The target was a DUF2577 domain-containing protein from Paenibacillus.

Target sequence: METWEVQLAGLFKERNNPKRIGVTAAVIIDPLPNLKIGLGDEIILDMDQLIVANRIYQLSLKAGDEVVLVPATSEQQFYVIDKVGA

Starting nanobody (VHH), numbered sequentially along the chain: EVQLVESGGGLVEAGGSLRLSCVASGLVSSLRLMAWFRQVPGQEREFVSHIDWITGTTYYADSVKGRFTISRDNAKNAMYLQMNELKPDDTAVYYCAAVTNSRVIPGFYRLKLFWGQGTQVTVSS

Predicted structure:
């Protein structure tokens, strides 16, 4: 796999909808193994709704850390790319 | 599908030791992490420890660091928790958990979480 930028570009291509591309920051509520992520004040995403980059296993994320999310086309799934400020 | 069976719980005096075991079966080739959680009635499940099934790297909650040791035997698809210097506060049902991953696109994985039935640990003072 190339850099995360190339992987992110592939995700946008897969969606085939450049007008709806949204990259956002979100906050870890619970780290692995039972990952939960807060998007804004109202949305909690659990593992059924998350697709993680391989490097997420290496990052030792803890509650309060921020991560980069990219929504899938349906906005019911979110790709977790990397830690913000890693 | 992954099935998890815990064993090794019981009654022990404070300061004593127990060793918990969890055996995984089913679609074990996709295991990515295995973990221990514990739960006291009326409270949410609390993270205890996990082990990266690929690298062997271990992680511990602060409350158990130095007293508990997680380990694995990949040949048996088994995970263990050696619990030493047990305190009454360690009394709980201990659950084995497993995370599987499946590739969605190169470098990106969907995660699923599976739970065992739990094993009771009771630490008397």
């Amino acid at each position: 796999m190339e850099t995360w930028e190339v992987q992110l570009a592939g995700l946008f291509k897969e969606r085939n909808n450049p007008k709806r591309i949204g990259v956002t920051a979100a906050v870890i509520i619970d780290p692995l193994p039972n990952l939960k992520i807060g998007l804004g004040d109202e949305i909690i995403l659990d593992m059924d709704q998350l697709i993680v980059a391989n490097r997420i296993y290496q990052l030792s994320l803890k509650a309060g850390d921020e991560v980069v999310l990219v929504p899938a086309t349906s906005e019911q799934q979110f790709y977790v790319i990397d830690k913000v400020g890693a | 599908e992954v099935q998890l069976v815990e064993s090794g719980g019981g009654l022990v005096e404070a300061g004593g030791s127990l060793r918990l075991s969890c055996v995984a079966s089913g679609l074990v080739s996709s295991l990515r992490l295995m973990a221990w959680f514990r739960q006291v009635p009326g409270q949410e499940r609390e993270f205890v420890s996990h082990i990266d099934w690929i690298t062997g790297t271990t992680y511990y909650a602060d409350s158990v660091k130095g007293r508990f040791t997680i380990s694995r035997d990949n040949a048996k698809n088994a995970m263990y928790l050696q619990m030493n210097e047990l305190k009454p506060d360690d009394t709980a049902v201990y659950y084995c958990a497993a995370v599987t991953n499946s590739r969605v696109i190169p470098g990106f994985y969907r995660l699923k979480l599976f739970w065992g039935q739990g094993t009771q640990v009771t630490v008397s003072s």

Every structure described here, and every gain, loss or tie in binding, came from computation rather than measurement.

## Mutant 1: position 99

When alanine was introduced in place of the binder's Val99, the predicted verdict was a large impairment relative to the starting design, the first baseline. Valine, in CDR3, had rested against the target's Pro33 and Met47. The mutant could not be placed reliably, perhaps because a lone methyl group was too small to bridge these nonpolar residues.

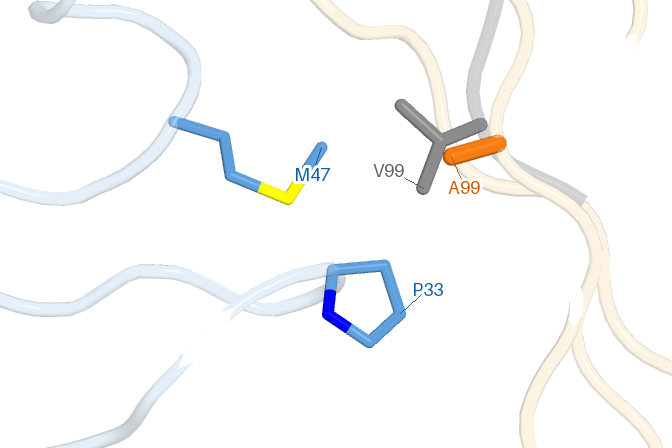
Alanine (orange) in place of Val99 (gray), with the target's Pro33 and Met47 (blue). Only one of the repeated predictions is pictured each time, with dashes for its possible hydrogen bonds; a bond that most other predictions lack is treated as absent in the text.

## Mutant 2: position 111

With tyrosine in place of Leu111 in CDR3, predicted affinity was seemingly far below the baseline's. Leucine had nestled among the target's Met47, Val52 and Tyr57. No dependable binding mode emerged, which suggested that a rigid, hydroxyl-tipped ring fitted this hydrophobic site poorly.

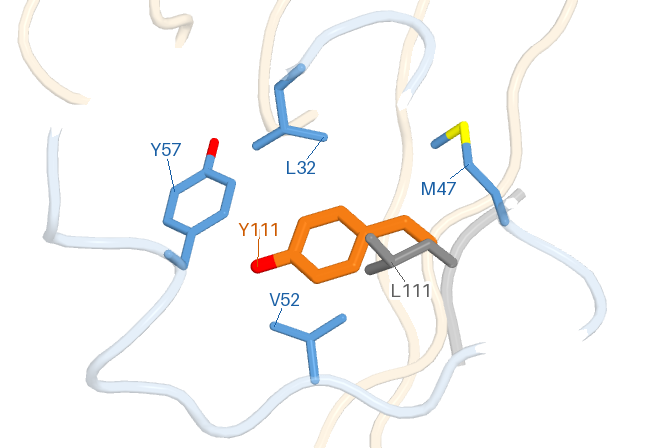
Tyrosine in place of Leu111, with the target's Leu32, Met47, Val52 and Tyr57.

## Mutant 3: positions 106 and 108

With tryptophan in place of Pro106 and serine in place of Phe108, the modelled binder gripped the target much worse. Within CDR3, Pro106 had made no lasting contact, whereas Phe108 had covered the target's Ala53, Tyr79 and Ile81. The mutant's position was uncertain. Loss of the aromatic ring was a plausible cause, but replacing proline could also have disturbed the loop.

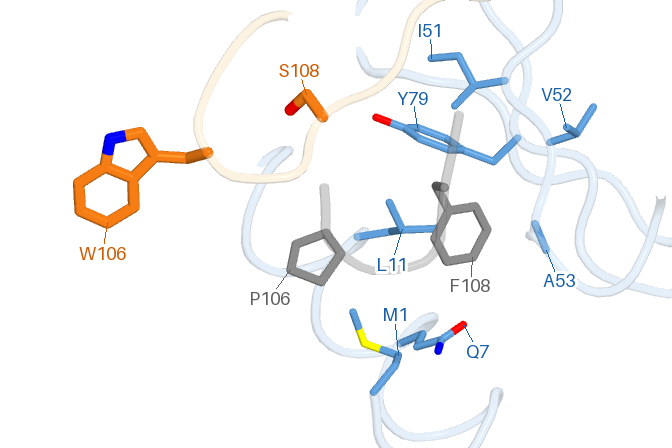
Tryptophan in place of Pro106 and serine in place of Phe108, overlaid on the baseline pose near the target's Ile51, Val52, Ala53 and Tyr79.

## Mutant 4: position 111

Introducing arginine in place of Leu111 brought a predicted verdict of severe impairment. Leucine's contacts with the target's Met47, Val52 and Tyr57 gave way to an unresolved interface. Burying a charge is costly, and these neighbours offered no acidic group to compensate.

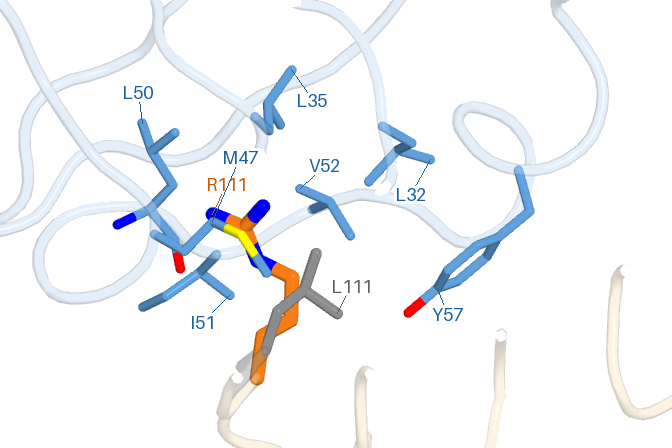
Arginine in place of Leu111, overlaid on the baseline pose near the target's Met47, Val52 and Tyr57.

## Mutant 5: position 111

The mutant with isoleucine in place of Leu111 appeared to have much lower computed affinity than the baseline. It found no convincing fit against the target's Met47, Val52 and Tyr57. Isoleucine matches leucine in size and hydrophobicity but branches nearer the backbone, so shape probably mattered here.

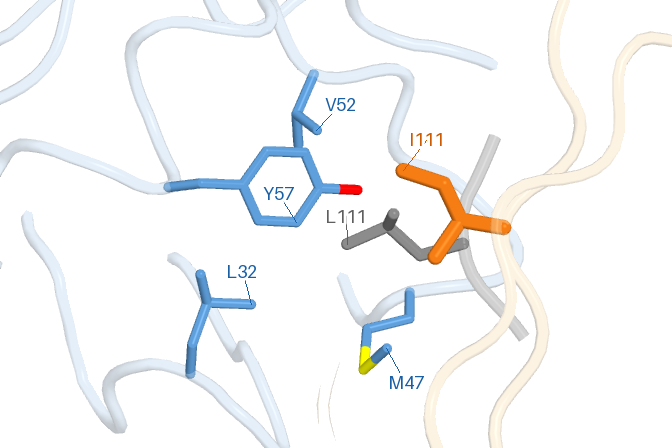
Isoleucine in place of Leu111, overlaid on the baseline pose near the target's Leu32, Met47, Val52 and Tyr57.

## Mutant 6: positions 101 and 111

With isoleucine in place of both Asn101 and Leu111, the binder was predicted to hold the target far less well, and its placement was unreliable. Asn101, in CDR3, had formed a hydrogen bond with the target's Tyr57, which isoleucine's side chain could not do. Since the change at 111 had been damaging alone, the effect at 101 remained unknown.

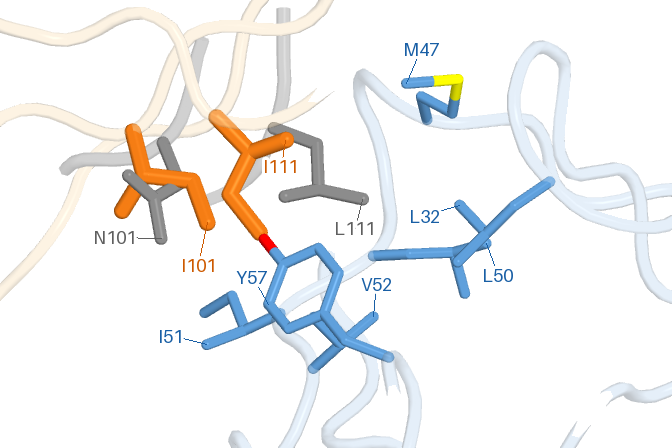
Isoleucine in place of Asn101 and Leu111, overlaid on the baseline pose near the target's Met47, Val52 and Tyr57.

## Mutant 7: position 111

When phenylalanine was introduced in place of Leu111, the computed verdict was a large impairment. No trustworthy arrangement replaced leucine's fit against the target's Met47, Val52 and Tyr57. Tyrosine's hydroxyl was therefore unlikely to have been its only problem, and the ring itself seemed ill suited.

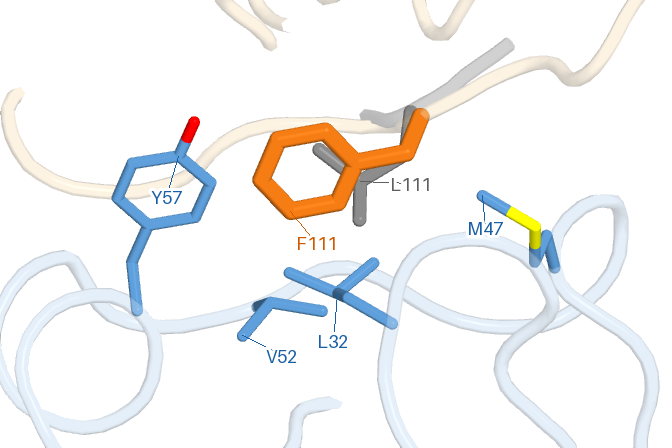
Phenylalanine in place of Leu111, with the target's Leu32, Met47, Val52 and Tyr57.

## Mutant 8: position 110

Predicted affinity with leucine in place of Arg110 seemed far lower than the baseline's. This CDR3 arginine had made a hydrogen bond to Gln77, in a target loop. Leucine had no polar group to offer, which may explain why the mutant lacked a well-defined binding mode.

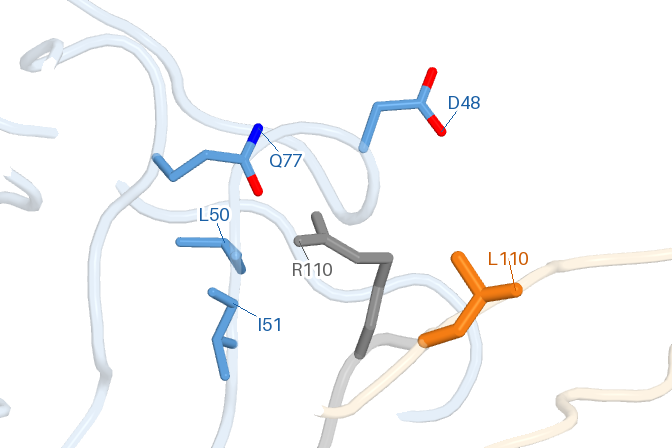
Leucine in place of Arg110, overlaid on the baseline pose near the target's Asp48, Leu50, Ile51 and Gln77.

## Mutant 9: position 32

With leucine in place of the binder's Arg32, in CDR1, the modelled grip was much weaker. Leucine lay against the target's Tyr57, as arginine had, but the binder's Leu111 lost touch with that tyrosine. Keeping the local contact was apparently insufficient, and arginine may have helped the neighbouring parts of the interface fit together.

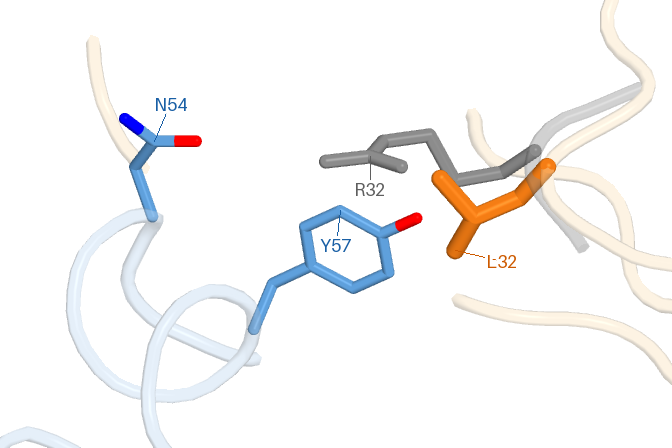
Leucine in place of Arg32, with the target's Asn54 and Tyr57.

## Mutant 10: position 105

Introducing threonine in place of Ile105 gave a predicted verdict of essentially no change. This CDR3 isoleucine had no persistent contact with the target, and threonine only grazed the target's Tyr79. The position seemed peripheral enough to accept a polar group, and the starting design remained the baseline.

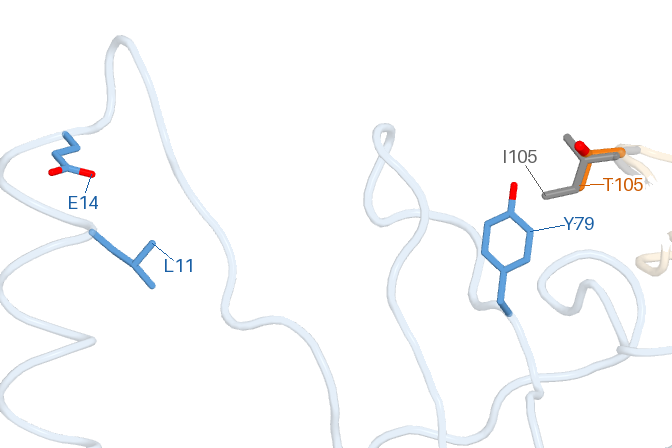
Threonine in place of Ile105, with the target's Leu11, Glu14 and Tyr79.

## Mutant 11: position 111

The mutant with methionine in place of Leu111 appeared to have higher computed affinity than the baseline. Methionine kept leucine's contacts with the target's Met47, Val52 and Tyr57 and also reached the target's Leu32. Its slender, flexible, uncharged chain could probably follow a hydrophobic surface that rings and isoleucine had fitted poorly. This mutant became the baseline.

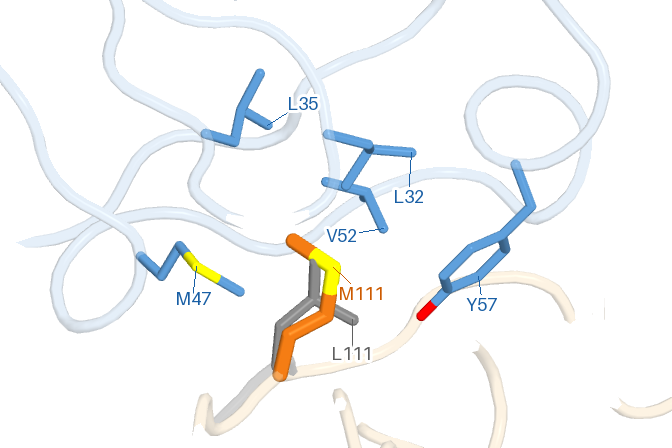
Methionine in place of Leu111, with the target's Leu32, Met47, Val52 and Tyr57.

## Mutant 12: positions 33 and 111

With valine in place of Leu33 and arginine in place of Met111, the binder's predicted hold was far poorer, and no clear pose emerged. Leu33, in CDR1, had touched the target's Leu32, Pro33 and Tyr57, next to the surface covered by Met111. The shorter valine may have lost reach, but arginine at 111 had already been harmful alone and could have accounted for the result.

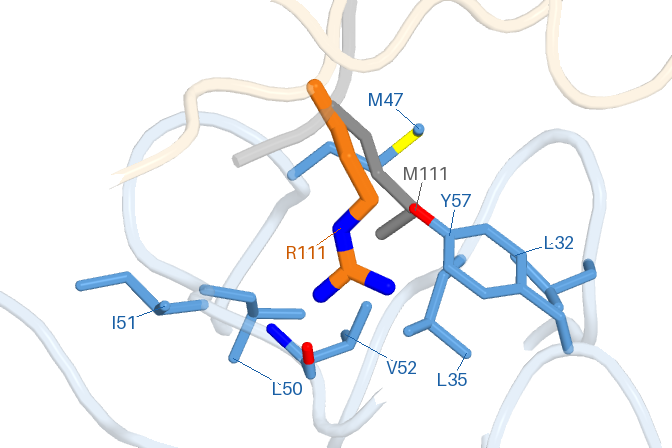
Arginine in place of Met111, overlaid on the baseline pose near the target's Leu32, Met47, Val52 and Tyr57.

## Mutant 13: position 113

When phenylalanine was introduced in place of Leu113, the verdict for modelled binding was a large impairment. This CDR3 leucine had sat against the target's Asn34 and Met47. The mutant's orientation was doubtful, possibly because the broader ring crowded the area around Met47, which the binder's Val99 and Met111 also contacted.

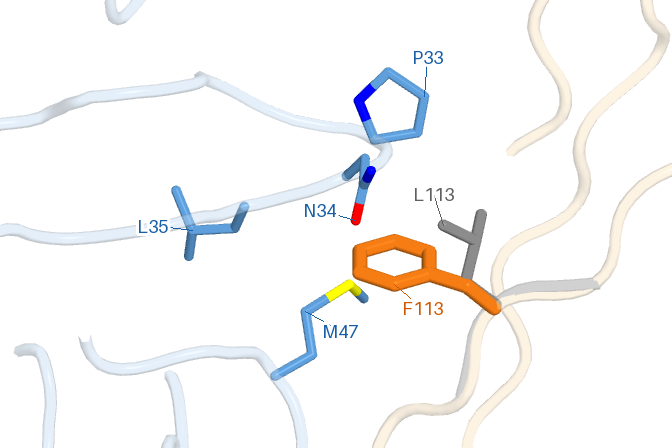
Phenylalanine in place of Leu113, overlaid on the baseline pose near the target's Pro33, Asn34, Leu35 and Met47.

## Mutant 14: positions 101 and 103

With glutamine in place of Asn101 and proline in place of Arg103, predicted affinity seemingly rose above the baseline's. Glutamine preserved asparagine's hydrogen bond and close contact with the target's Tyr57, while neither residue at 103 engaged the target consistently. Elsewhere, the binder's Arg32 gained a hydrogen bond to the target's Asn54. The longer amide may have eased the fit, or proline may have stiffened CDR3, but neither was tested alone. Both changes entered the baseline, joining Met111.

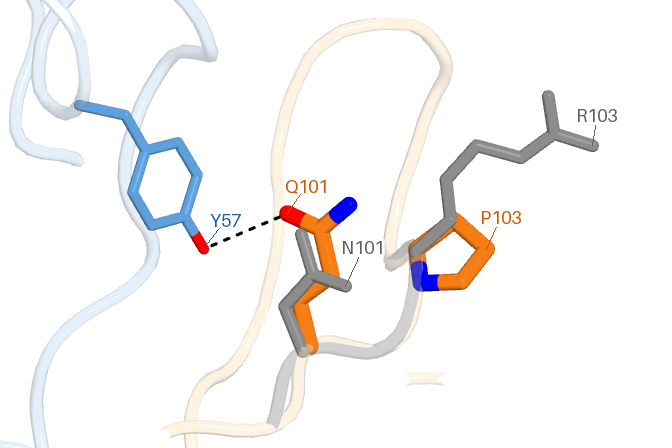
Glutamine in place of Asn101 and proline in place of Arg103, with the target's Tyr57.

## Mutant 15: position 111

With isoleucine in place of Met111, the binder was expected to grip the target much worse. Methionine's fit against the target's Leu32, Met47, Val52 and Tyr57 gave way to an ill-defined complex. As with the earlier isoleucine mutants, branching close to the backbone seemed unsuitable.

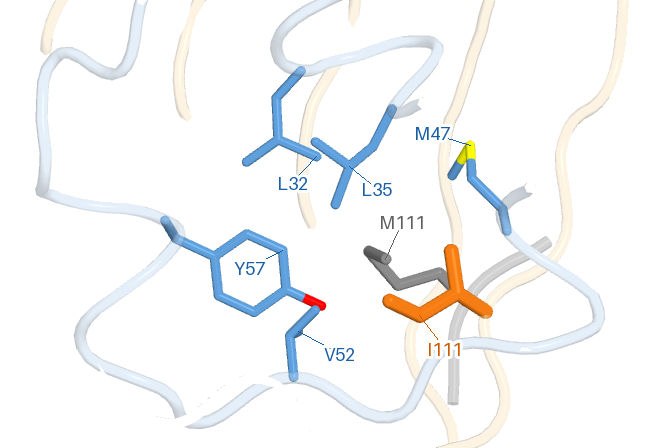
Isoleucine in place of Met111, overlaid on the baseline pose near the target's Leu32, Met47, Val52 and Tyr57.

## Mutant 16: positions 109 and 111

Introducing phenylalanine in place of Tyr109 and tryptophan in place of Met111 led to a predicted verdict of severe impairment. Phenylalanine retained tyrosine's main-chain hydrogen bond with the target's Val52 and its contact with Asn54. Tryptophan touched the target's Met47, Val52 and Tyr57 but missed Leu32.

The binder's Arg32 and Asp52 gained hydrogen bonds to Tyr57, yet its Gln101 let go of that residue and its His50 parted from the target's Pro33. Tryptophan's bulk was the likelier cause, given the other rings tried at 111, although the two changes were not separated.

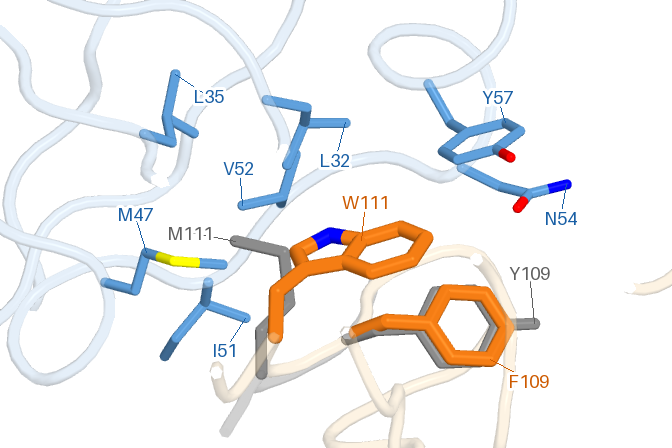
Phenylalanine in place of Tyr109 and tryptophan in place of Met111, with the target's Leu32, Met47, Val52, Asn54 and Tyr57.

## Mutant 17: position 32

Leucine in place of the binder's Arg32, now in the current baseline, seemed to lower computed affinity greatly. Arginine had bonded to the target's Asn54 and leaned on Tyr57, whereas leucine held neither. The binder shifted, losing Leu33's contact and Gln101's hydrogen bond with Tyr57. In both backgrounds, then, arginine appeared to support other contacts with this tyrosine.

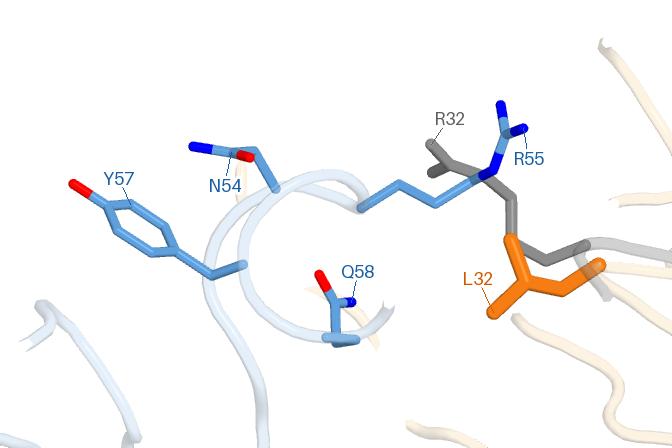
Leucine in place of Arg32, with the target's Asn54, Arg55, Tyr57 and Gln58.

## Mutant 18: position 105

With alanine in place of Ile105, the modelled binder gripped the target about as well as before. In this baseline isoleucine touched the target's Tyr79, and alanine gave up that contact. Together with the threonine result, this suggested that the side chain contributed little. The change was not kept.

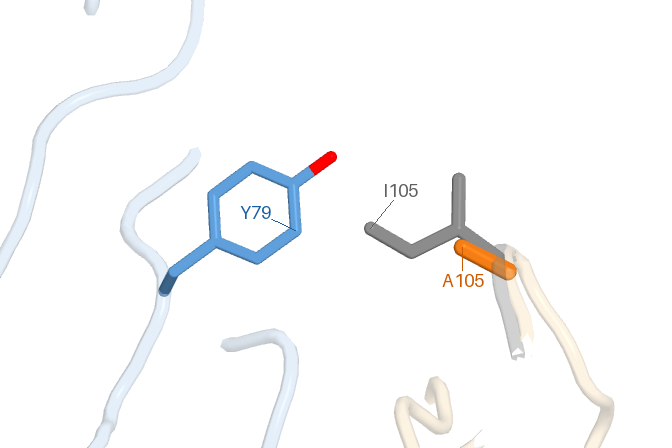
Alanine in place of Ile105, with the target's Tyr79.

## The resulting design

The best design was mutant 14, carrying Gln101, Pro103 and Met111. It was predicted to bind far better than the starting nanobody, with a confidently modelled interface.

Final sequence: EVQLVESGGGLVEAGGSLRLSCVASGLVSSLRLMAWFRQVPGQEREFVSHIDWITGTTYYADSVKGRFTISRDNAKNAMYLQMNELKPDDTAVYYCAAVTQSPVIPGFYRMKLFWGQGTQVTVSS

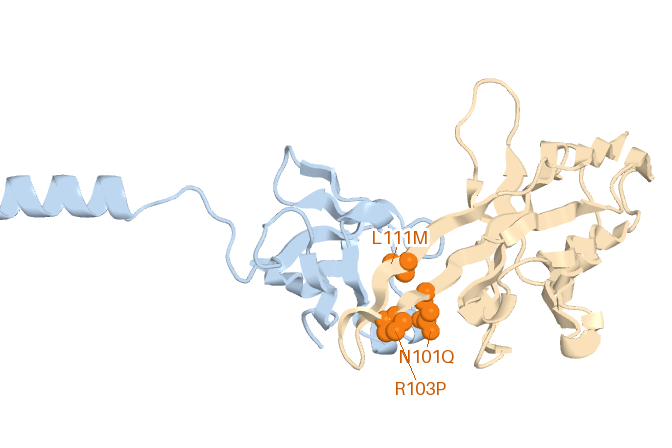
The final complex, with the target in pale blue, the binder in pale orange and the changed side chains as orange spheres.

The predictions favored closely fitted nonpolar side chains around the target's Met47: valine at binder position 99, leucine at 113 and, at 111, a flexible methionine that also reached the target's Leu32, Val52 and Tyr57. Around the helix bearing Tyr57 and Asn54, they favored arginine at 32 and retained an amide at 101, with glutamine's gain seen only alongside Pro103. Arginine was also preferred at 110, facing the target's Gln77.

Other features persisted without being tested individually. The binder's Gly107 and Tyr109 made main-chain hydrogen bonds with the target's Asn54 and Val52, and its Phe108 covered Ala53, Tyr79 and Ile81. Its Leu33, Ala35, Phe37, Phe47 and His50 surrounded the target's Pro33.

Position 105 tolerated smaller or more polar residues. The predictions argued against rings, arginine or isoleucine at 111, shrinking Val99 to alanine, enlarging Leu113 to phenylalanine, and trading either interface arginine for leucine.